Biochemist: The target is a plasmid stabilization protein from Leptospiraceae: MKSSELHTEAEEDVIQTVEFYENCRSGLGELFFTCYVRARSLIEQFPDGAPRYSYNPNIRRISIEDFLYSIYYSSLEDKIFILAVIHDSRRPGFWLERLKPL

The starting antibody Fv, with chains H: and L: each numbered sequentially, is: VH: QITLKESGPTLVKPTQTLTLTCTVSGFSLSSYGVHWIRQPPGKALEWLGVIYRSGSTNYNAAFMSRLTITKDNSKNQVVLTMNNMDPVDTATYYCARQYLLRIAFDYWGQGTLVTVSS VL: DIQMTQSPSSLSASVGDRVTITCKASQDIYKALAWYQQKPGKAPKLLIYDASKRFTGVPDRFSGSGYGTDFTFTISSLQPEDIATYFCQQALQSPYTFGQGTKLEIK

Modelled complex:
Amino acid sequence: MKSSELHTEAEEDVIQTVEFYENCRSGLGELFFTCYVRARSLIEQFPDGAPRYSYNPNIRRISIEDFLYSIYYSSLEDKIFILAVIHDSRRPGFWLERLKPL
Amino acid sequence: QITLKESGPTLVKPTQTLTLTCTVSGFSLSSYGVHWIRQPPGKALEWLGVIYRSGSTNYNAAFMSRLTITKDNSKNQVVLTMNNMDPVDTATYYCARQYLLRIAFDYWGQGTLVTVSS
Amino acid sequence: DIQMTQSPSSLSASVGDRVTITCKASQDIYKALAWYQQKPGKAPKLLIYDASKRFTGVPDRFSGSGYGTDFTFTISSLQPEDIATYFCQQALQSPYTFGQGTKLEIK
């Protein structure tokens, strides 16, 4: 089981999504968060289990159950790096610039 | 440095309304959620509710009929209002900052003991 | 509501001892668990989040482990300043619930 870390902008992706759904209905943001936690746990248990992203084969994508969101991540030597948590309708790959050196 | 400080009355009579103010420093209420948590003497901590950075609230169902949390970002203040106080509500009341997207509380106020008695 | 059951309720140990406290959740909380230290008359202090990650500035003698429902908090070599009550908290869903605590005393 590998530990995972989030890019700063990926943390913001999750926070904004939780707050968006919580503003729609009390408890809906918590449900999204629970599904996100479950998906993140699957990534940590099975880092190579998710399909590779067609726009960059070093990146993998897993769907968040019950929501139209996906987690995009890289499985590194000693950790998992979560790059984005994005609604499936967003333009593919707009977040790839997050890979550039910081 | 990050600080939170609870202020308000320390003695309240039964049926009265409690109002506590949490004054924060070293971070913005537009960037972090703030939670209210209480500890009755000798008992476990009880989560009361949260006001998120967006202004949305979520309350413990056990208290939601008499609990309101509000804030003023420009004054760095979060306010807890709890109606119809009862002696069983005697506790130390804390405000605490949410650690980013995790529901863990990285900075806490010193707490204020509120005693509810005649 | 997710109940958090902590054991033991109290323990007494000597300086240098390895101390272990356990916490059990009534349902799967994955890694959504935090550990706190509360010294007498003081506010709680966050030690561990995500079951095993140390918060900034926390000494490395404090550690956590676990996944799902069973979690362990360890002090590898007890120090005199570690006299406190320790408790877990589930971070998965509201109401966010706490263990009853373990009062740690030094012989």

Structural biologist: None of these binders has been made or assayed, so all structures and binding effects are predictions.

Biochemist: How does L:Tyr96→Lys look for binding?

Structural biologist: This CDR-L3 tyrosine hydrogen-bonds to target Glu30. The replacement is promising: predicted binding improves. Lysine forms a salt bridge with the same glutamate, and that charge pairing probably helps in this setting. The mutant becomes our reference for comparison.

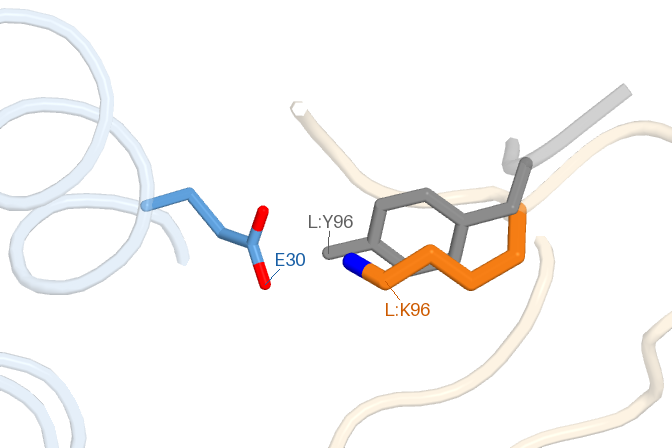
L:Tyr96→Lys beside target Glu30, with the old side chain gray, the new one orange and the target residue blue. Only one of the repeated predictions is pictured each time, with dashes for its possible hydrogen bonds; some don't hold up in repeat predictions, and the text doesn't count them.

Biochemist: Does H:Arg102→Ser leave affinity intact?

Structural biologist: In the reference, this CDR-H3 arginine also pairs with target Glu30. Yes, predicted affinity is intact. Serine makes no lasting contact, and L:Tyr30 loses a hydrogen bond to target Arg38. Perhaps L:Lys96 makes a second positive partner for the glutamate dispensable. The reference stays.

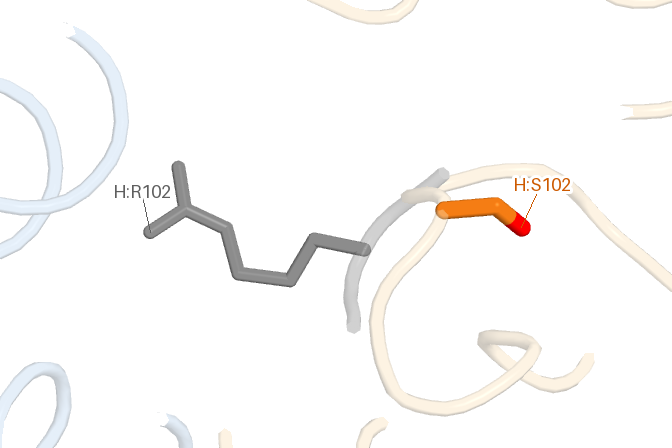
H:Arg102→Ser, with the old binder superimposed on the new pose.

Biochemist: Is H:Ser56→Val likely to gain or lose affinity?

Structural biologist: The serine, in CDR-H2, hydrogen-bonds to target Asn23. The mutant is predicted to gain affinity. Valine rests against target Glu22 and Asn23, while H:Ser54 and H:Asn58 gain hydrogen bonds to target Glu19 and Glu22, respectively. Together these seem to outweigh the lost bond and some lost packing nearby. This is the new reference.

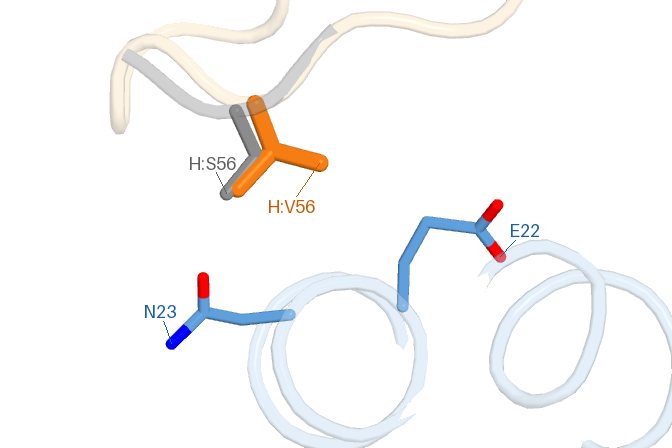
H:Ser56→Val with target Glu22 and Asn23.

Biochemist: Would swapping the reference for L:Tyr30→Glu improve our hit?

Structural biologist: That CDR-L1 ring lies against target Val37, Arg38 and Ser41. No, the prediction is a large setback. Glutamate still reaches the first two but loses the serine and forms no salt bridge with the arginine. This helical patch probably suits a broad ring better than a charge that is costly to take out of water.

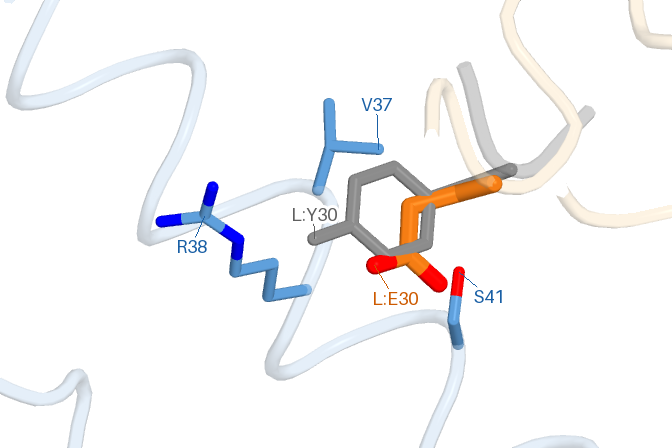
L:Tyr30→Glu with target Val37, Arg38 and Ser41.

Biochemist: Does H:Leu100→Ile/H:Leu101→Phe/L:Leu92→Pro weaken binding?

Structural biologist: H:Leu100 grazes target Glu11 and Ile15, H:Leu101 nestles among target Glu11, Val14, Phe33 and Tyr36, and L:Leu92 covers target Thr34 and Val37. Yes, predicted binding is far weaker. The mutant cannot be placed reliably on the target, so contacts offer no explanation. Proline might distort CDR-L3, but no replacement can be singled out.

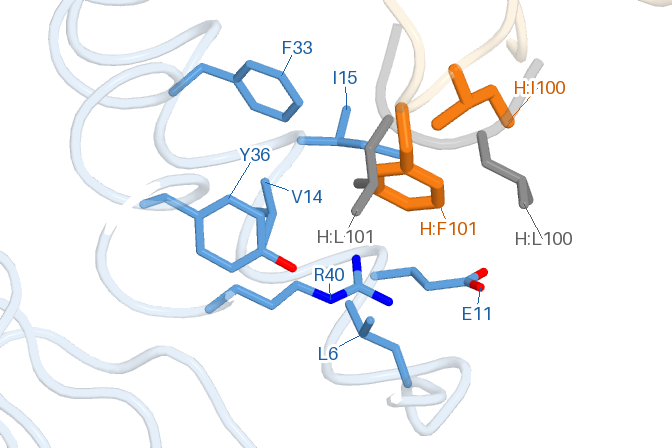
H:Leu100→Ile/H:Leu101→Phe with target residues including Glu11, Val14, Ile15, Phe33 and Tyr36.

Biochemist: How does H:Ser30→Thr look?

Structural biologist: This CDR-H1 serine has no stable contact with the target. The result is unremarkable, with predicted binding unchanged. Threonine finds no partner either, so its extra methyl presumably has nothing to contribute. We keep serine.

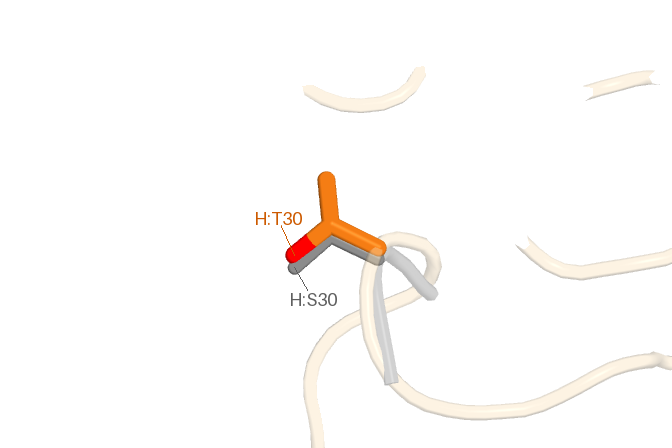
A close-up of H:Ser30→Thr.

Biochemist: Is affinity preserved with L:Ala91→Ser?

Structural biologist: The CDR-L3 alanine only brushes target Phe33. Yes, computed affinity holds. Serine touches the ring just as lightly. Elsewhere, target Arg40 loses its salt bridge to L:Asp50 and sits near the positive L:Lys31, at no evident cost. The reference is unchanged.

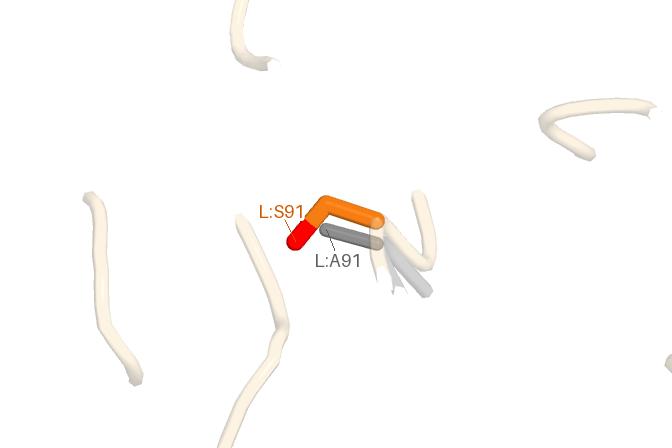
A close-up of L:Ala91→Ser.

Biochemist: Should we expect H:Tyr52→Trp to gain or lose affinity?

Structural biologist: This CDR-H2 tyrosine leans on target Glu19 and hydrogen-bonds to target Glu30. Likely neither; modelled affinity holds. Tryptophan covers target Val18 and Glu19, but the tyrosine's bond disappears, as do those from H:Ser54 to target Glu19 and the L:Asp50 salt bridge. Added packing may simply offset lost polar contacts. Tyrosine stays.

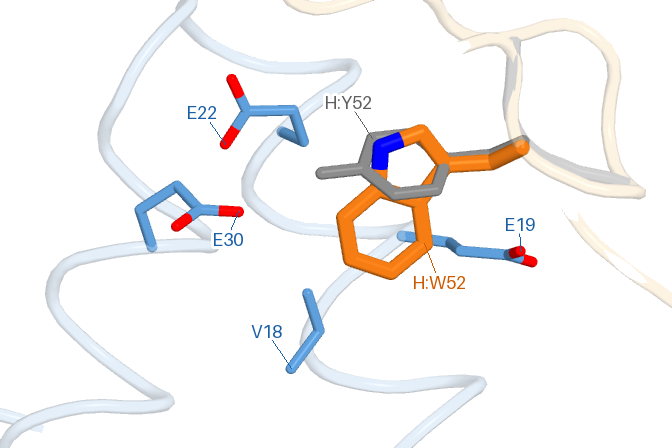
H:Tyr52→Trp with target Val18, Glu19, Glu22 and Glu30.

Biochemist: Would H:Asn58→Lys give us a better hit?

Structural biologist: The asparagine, also in CDR-H2, hydrogen-bonds to target Glu22. No, it is predicted to be a lateral change. Lysine makes a salt bridge there and lies against target Glu30. Trading one polar contact for another may yield little once desolvation is paid for. The reference stands.

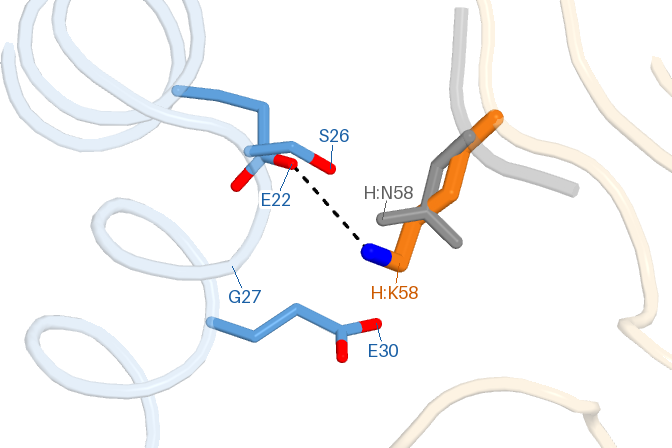
H:Asn58→Lys with target Glu22, Ser26, Gly27 and Glu30.

Biochemist: Does H:Val56→Gly/H:Leu101→Gly/L:Gln93→Tyr weaken binding?

Structural biologist: The valine meets target Glu22 and Asn23, the leucine fills the patch around target Val14, Phe33 and Tyr36, and the glutamine skims target Glu30. Yes, predicted binding weakens. Both glycines are left with only glancing contacts. L:Tyr93 reaches target Thr34, but L:Ser94 loses its backbone hydrogen bond to target Glu30. Removing two nonpolar side chains is a plausible cause, though the effects are not separated.

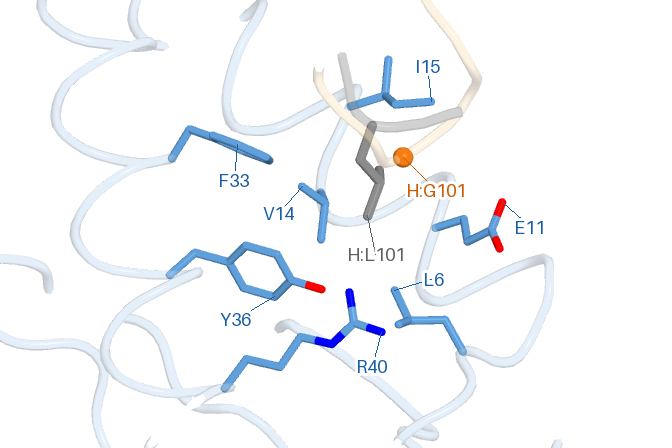
H:Leu101→Gly with target residues including Glu11, Val14, Ile15, Phe33 and Tyr36.

Biochemist: How does H:Arg53→Lys/H:Leu100→Asp/H:Leu101→Phe look for binding?

Structural biologist: H:Arg53 bridges target Glu12 and Glu19 and rests on target Ile15. H:Leu100 lightly touches target Glu11 and Ile15, while H:Leu101 occupies its largely nonpolar patch. The outlook is poor; predicted binding deteriorates sharply. Lysine keeps only the salt bridge to target Glu12, and aspartate puts a negative charge beside target Glu11. Phenylalanine extends to target Leu6 and Ile15, yet wider contact need not mean better fit. Repulsion, the lost bridge and crowding could each contribute.

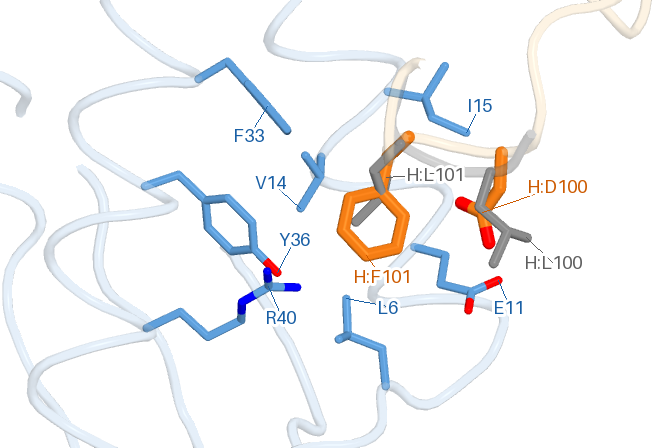
H:Leu100→Asp/H:Leu101→Phe with target residues including Leu6, Glu11, Ile15, Phe33 and Tyr36.

Biochemist: Does H:Val56→Asn leave affinity intact?

Structural biologist: Valine sits snugly against target Glu22 and Asn23. No, predicted affinity drops. Asparagine merely skirts those residues and target Glu19, which loses its contacts with H:Tyr52 and H:Ser54. Since serine also fares worse than valine, a compact nonpolar group probably seats this loop better than a polar one.

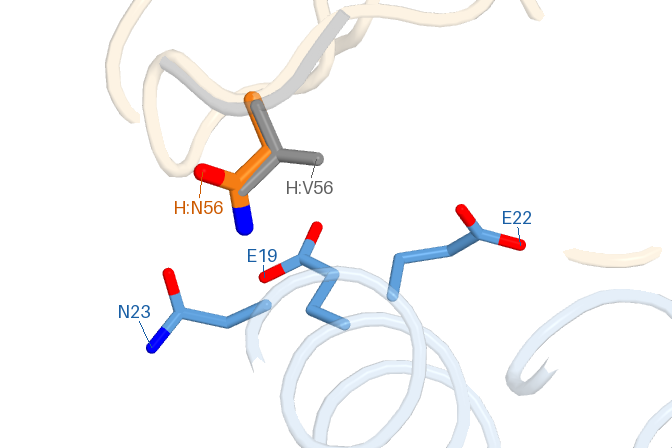
H:Val56→Asn with target Glu19, Glu22 and Asn23.

Biochemist: Is H:Asn58→Arg/L:Ala32→Glu/L:Gln93→Ser likely to gain or lose affinity?

Structural biologist: The asparagine bonds to target Glu22, the CDR-L1 alanine has no regular partner, and the glutamine just reaches target Glu30. A gain is predicted. H:Arg58 forms salt bridges with target Glu22 and Glu30 and a hydrogen bond to target Ser26. L:Glu32 lies on target Val37 and pairs with target Arg40 in place of L:Asp50, while L:Ser93 remains marginal. Matching charges at both sites probably helps, although the credit cannot be divided. All three enter the reference.

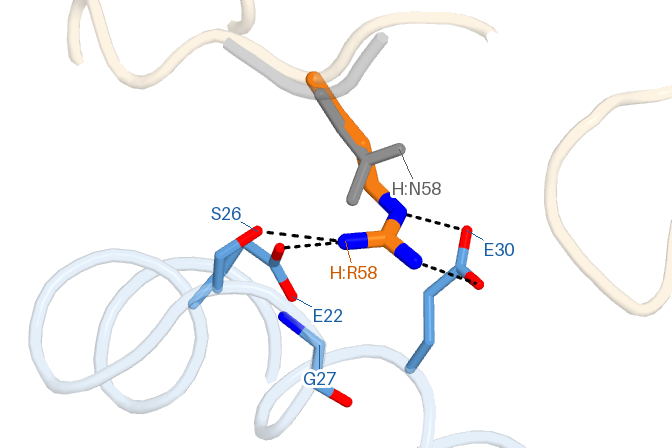
H:Asn58→Arg with target Glu22, Ser26, Gly27 and Glu30.

Biochemist: Would moving to H:Leu100→Phe/L:Lys31→Tyr improve our hit?

Structural biologist: The leucine now rests on target Glu11. The CDR-L1 lysine pairs with target Glu44, hydrogen-bonds to target Ser4 and lies against target Arg40 despite their like charges. No, this is a predicted setback. Tyrosine offers only packing against target Glu44, and phenylalanine hardly engages target Glu11 and Ile15. Losing the lysine's polar contacts may matter, but either replacement could be responsible.

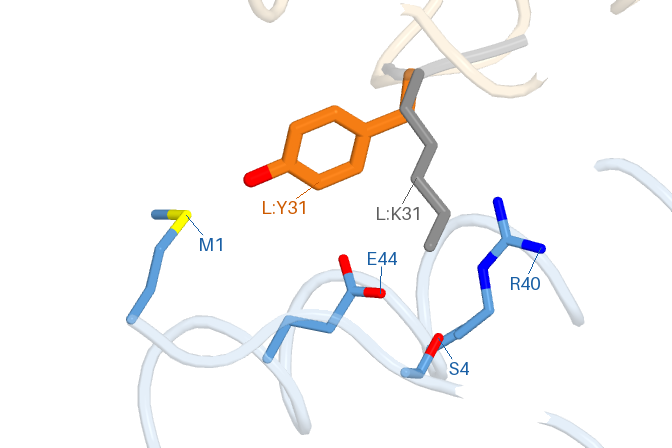
L:Lys31→Tyr with target Met1, Ser4, Arg40 and Glu44.

Biochemist: Does H:Val56→Ser/L:Glu32→Ala weaken binding?

Structural biologist: Valine contacts target Glu22 and Asn23, and glutamate engages target Val37 and Arg40. Yes, modelled binding falls. Serine recovers its hydrogen bond to target Asn23, but H:Ser54 loses its bonds to target Glu19, and alanine makes no persistent contact. This fits the earlier preference for valine, so it does not establish the glutamate's own worth.

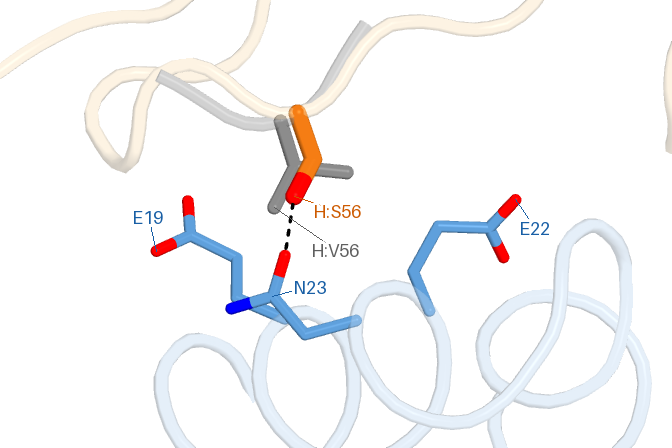
H:Val56→Ser with target Glu19, Glu22 and Asn23.

Biochemist: What is the outlook for L:Lys53→Arg?

Structural biologist: This CDR-L2 lysine hydrogen-bonds to the backbone of target Ser4. The outlook is unremarkable, with computed binding about the same. Arginine keeps that bond and adds packing and a salt bridge with target Glu5. A charge pair so near the target's terminus may be too exposed to add much. We retain lysine.

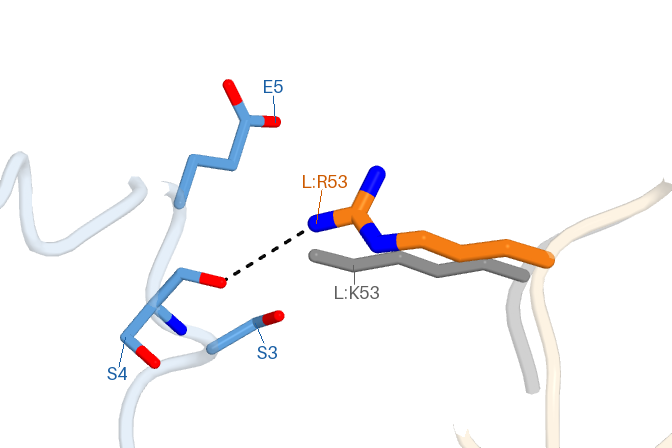
L:Lys53→Arg with target Ser3, Ser4 and Glu5.

Biochemist: Does affinity hold with H:Arg53→Leu/L:Glu32→Asp?

Structural biologist: The arginine spans target Glu12, Ile15 and Glu19, while the glutamate meets target Val37 and Arg40. No, predicted affinity drops steeply. Leucine contacts target Glu19, partly through a backbone hydrogen bond, but cannot form salt bridges. The shorter aspartate keeps target Arg40 and loses target Val37. I suspect the missing positive charge, though the lost packing may also count.

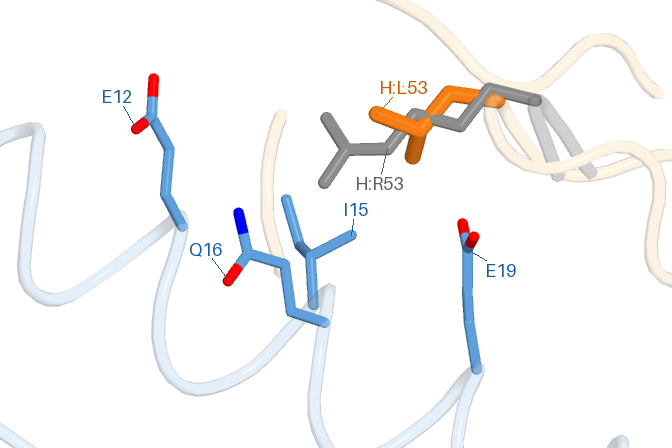
H:Arg53→Leu with target Glu12, Ile15, Gln16 and Glu19.

Biochemist: Would you expect H:Ile103→His/L:Lys96→Tyr to gain or lose affinity?

Structural biologist: The CDR-H3 isoleucine has no consistent contact, and the lysine pairs with target Glu30. The mutant is expected to gain affinity and becomes the reference. Histidine only grazes target Phe33, as tyrosine does target Glu30. H:Arg58 gains packing against target Glu22, but H:Arg53 loses its bridge to target Glu19 and H:Leu101 its packing with target Phe33. These contacts do not explain the gain. Possibly the once useful lysine is redundant now that H:Arg58 pairs with the same glutamate.

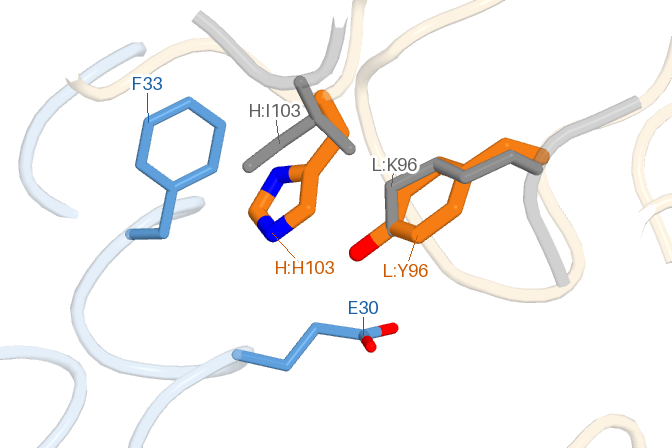
H:Ile103→His/L:Lys96→Tyr with target Glu30 and Phe33.

Biochemist: Which design is best overall?

Structural biologist: That last mutant, which differs from the start by H:Ser56→Val/H:Asn58→Arg/H:Ile103→His/L:Ala32→Glu/L:Gln93→Ser. Its predicted binding is far better than the starting design's, and its interface is modelled with confidence. Its sequence is: VH: QITLKESGPTLVKPTQTLTLTCTVSGFSLSSYGVHWIRQPPGKALEWLGVIYRSGVTRYNAAFMSRLTITKDNSKNQVVLTMNNMDPVDTATYYCARQYLLRHAFDYWGQGTLVTVSS VL: DIQMTQSPSSLSASVGDRVTITCKASQDIYKELAWYQQKPGKAPKLLIYDASKRFTGVPDRFSGSGYGTDFTFTISSLQPEDIATYFCQQALSSPYTFGQGTKLEIK

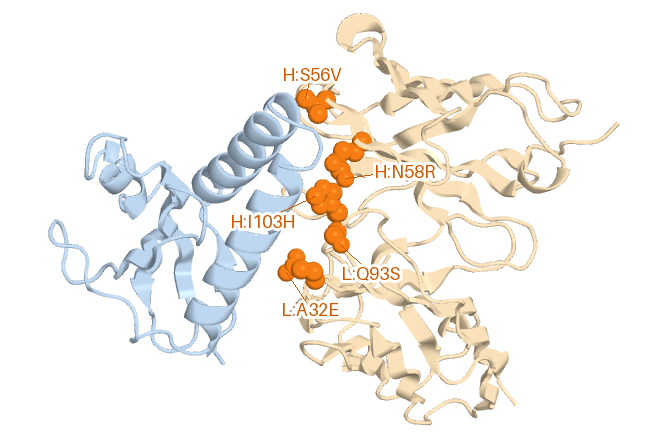
The final complex, with the target pale blue, the binder pale orange and side chains that differ from the start as orange spheres.

Biochemist: So what does this target want from a binder?

Structural biologist: The predictions favor matched charges around well-fitted nonpolar contacts. On the acidic side, H:Arg53 pairs with target Glu12 and H:Arg58 with target Glu22 and Glu30, while H:Ser54 and L:Ser94 supply hydrogen bonds. In CDR-L1, positive L:Lys31 faces target Glu44 and negative L:Glu32 faces target Arg40.

For packing, single replacements support a small, branched, nonpolar residue at H:Val56 and an aromatic ring at L:Tyr30. H:Leu101 seems to suit the patch around target Val14, Ile15 and Tyr36, although the evidence for it, for those charged residues and for H:His103 comes from combined replacements.

The predictions argue against an acid replacing L:Tyr30 or a polar residue replacing H:Val56. More tentatively, they disfavor losing H:Arg53 or L:Lys31, placing an acid beside target Glu11, exchanging H:Leu101 for glycine or phenylalanine, and putting proline in place of L:Leu92. An extra salt bridge alone often leaves predicted binding unchanged, so its value probably depends on the surrounding packing and on whether the target's charge already has a partner.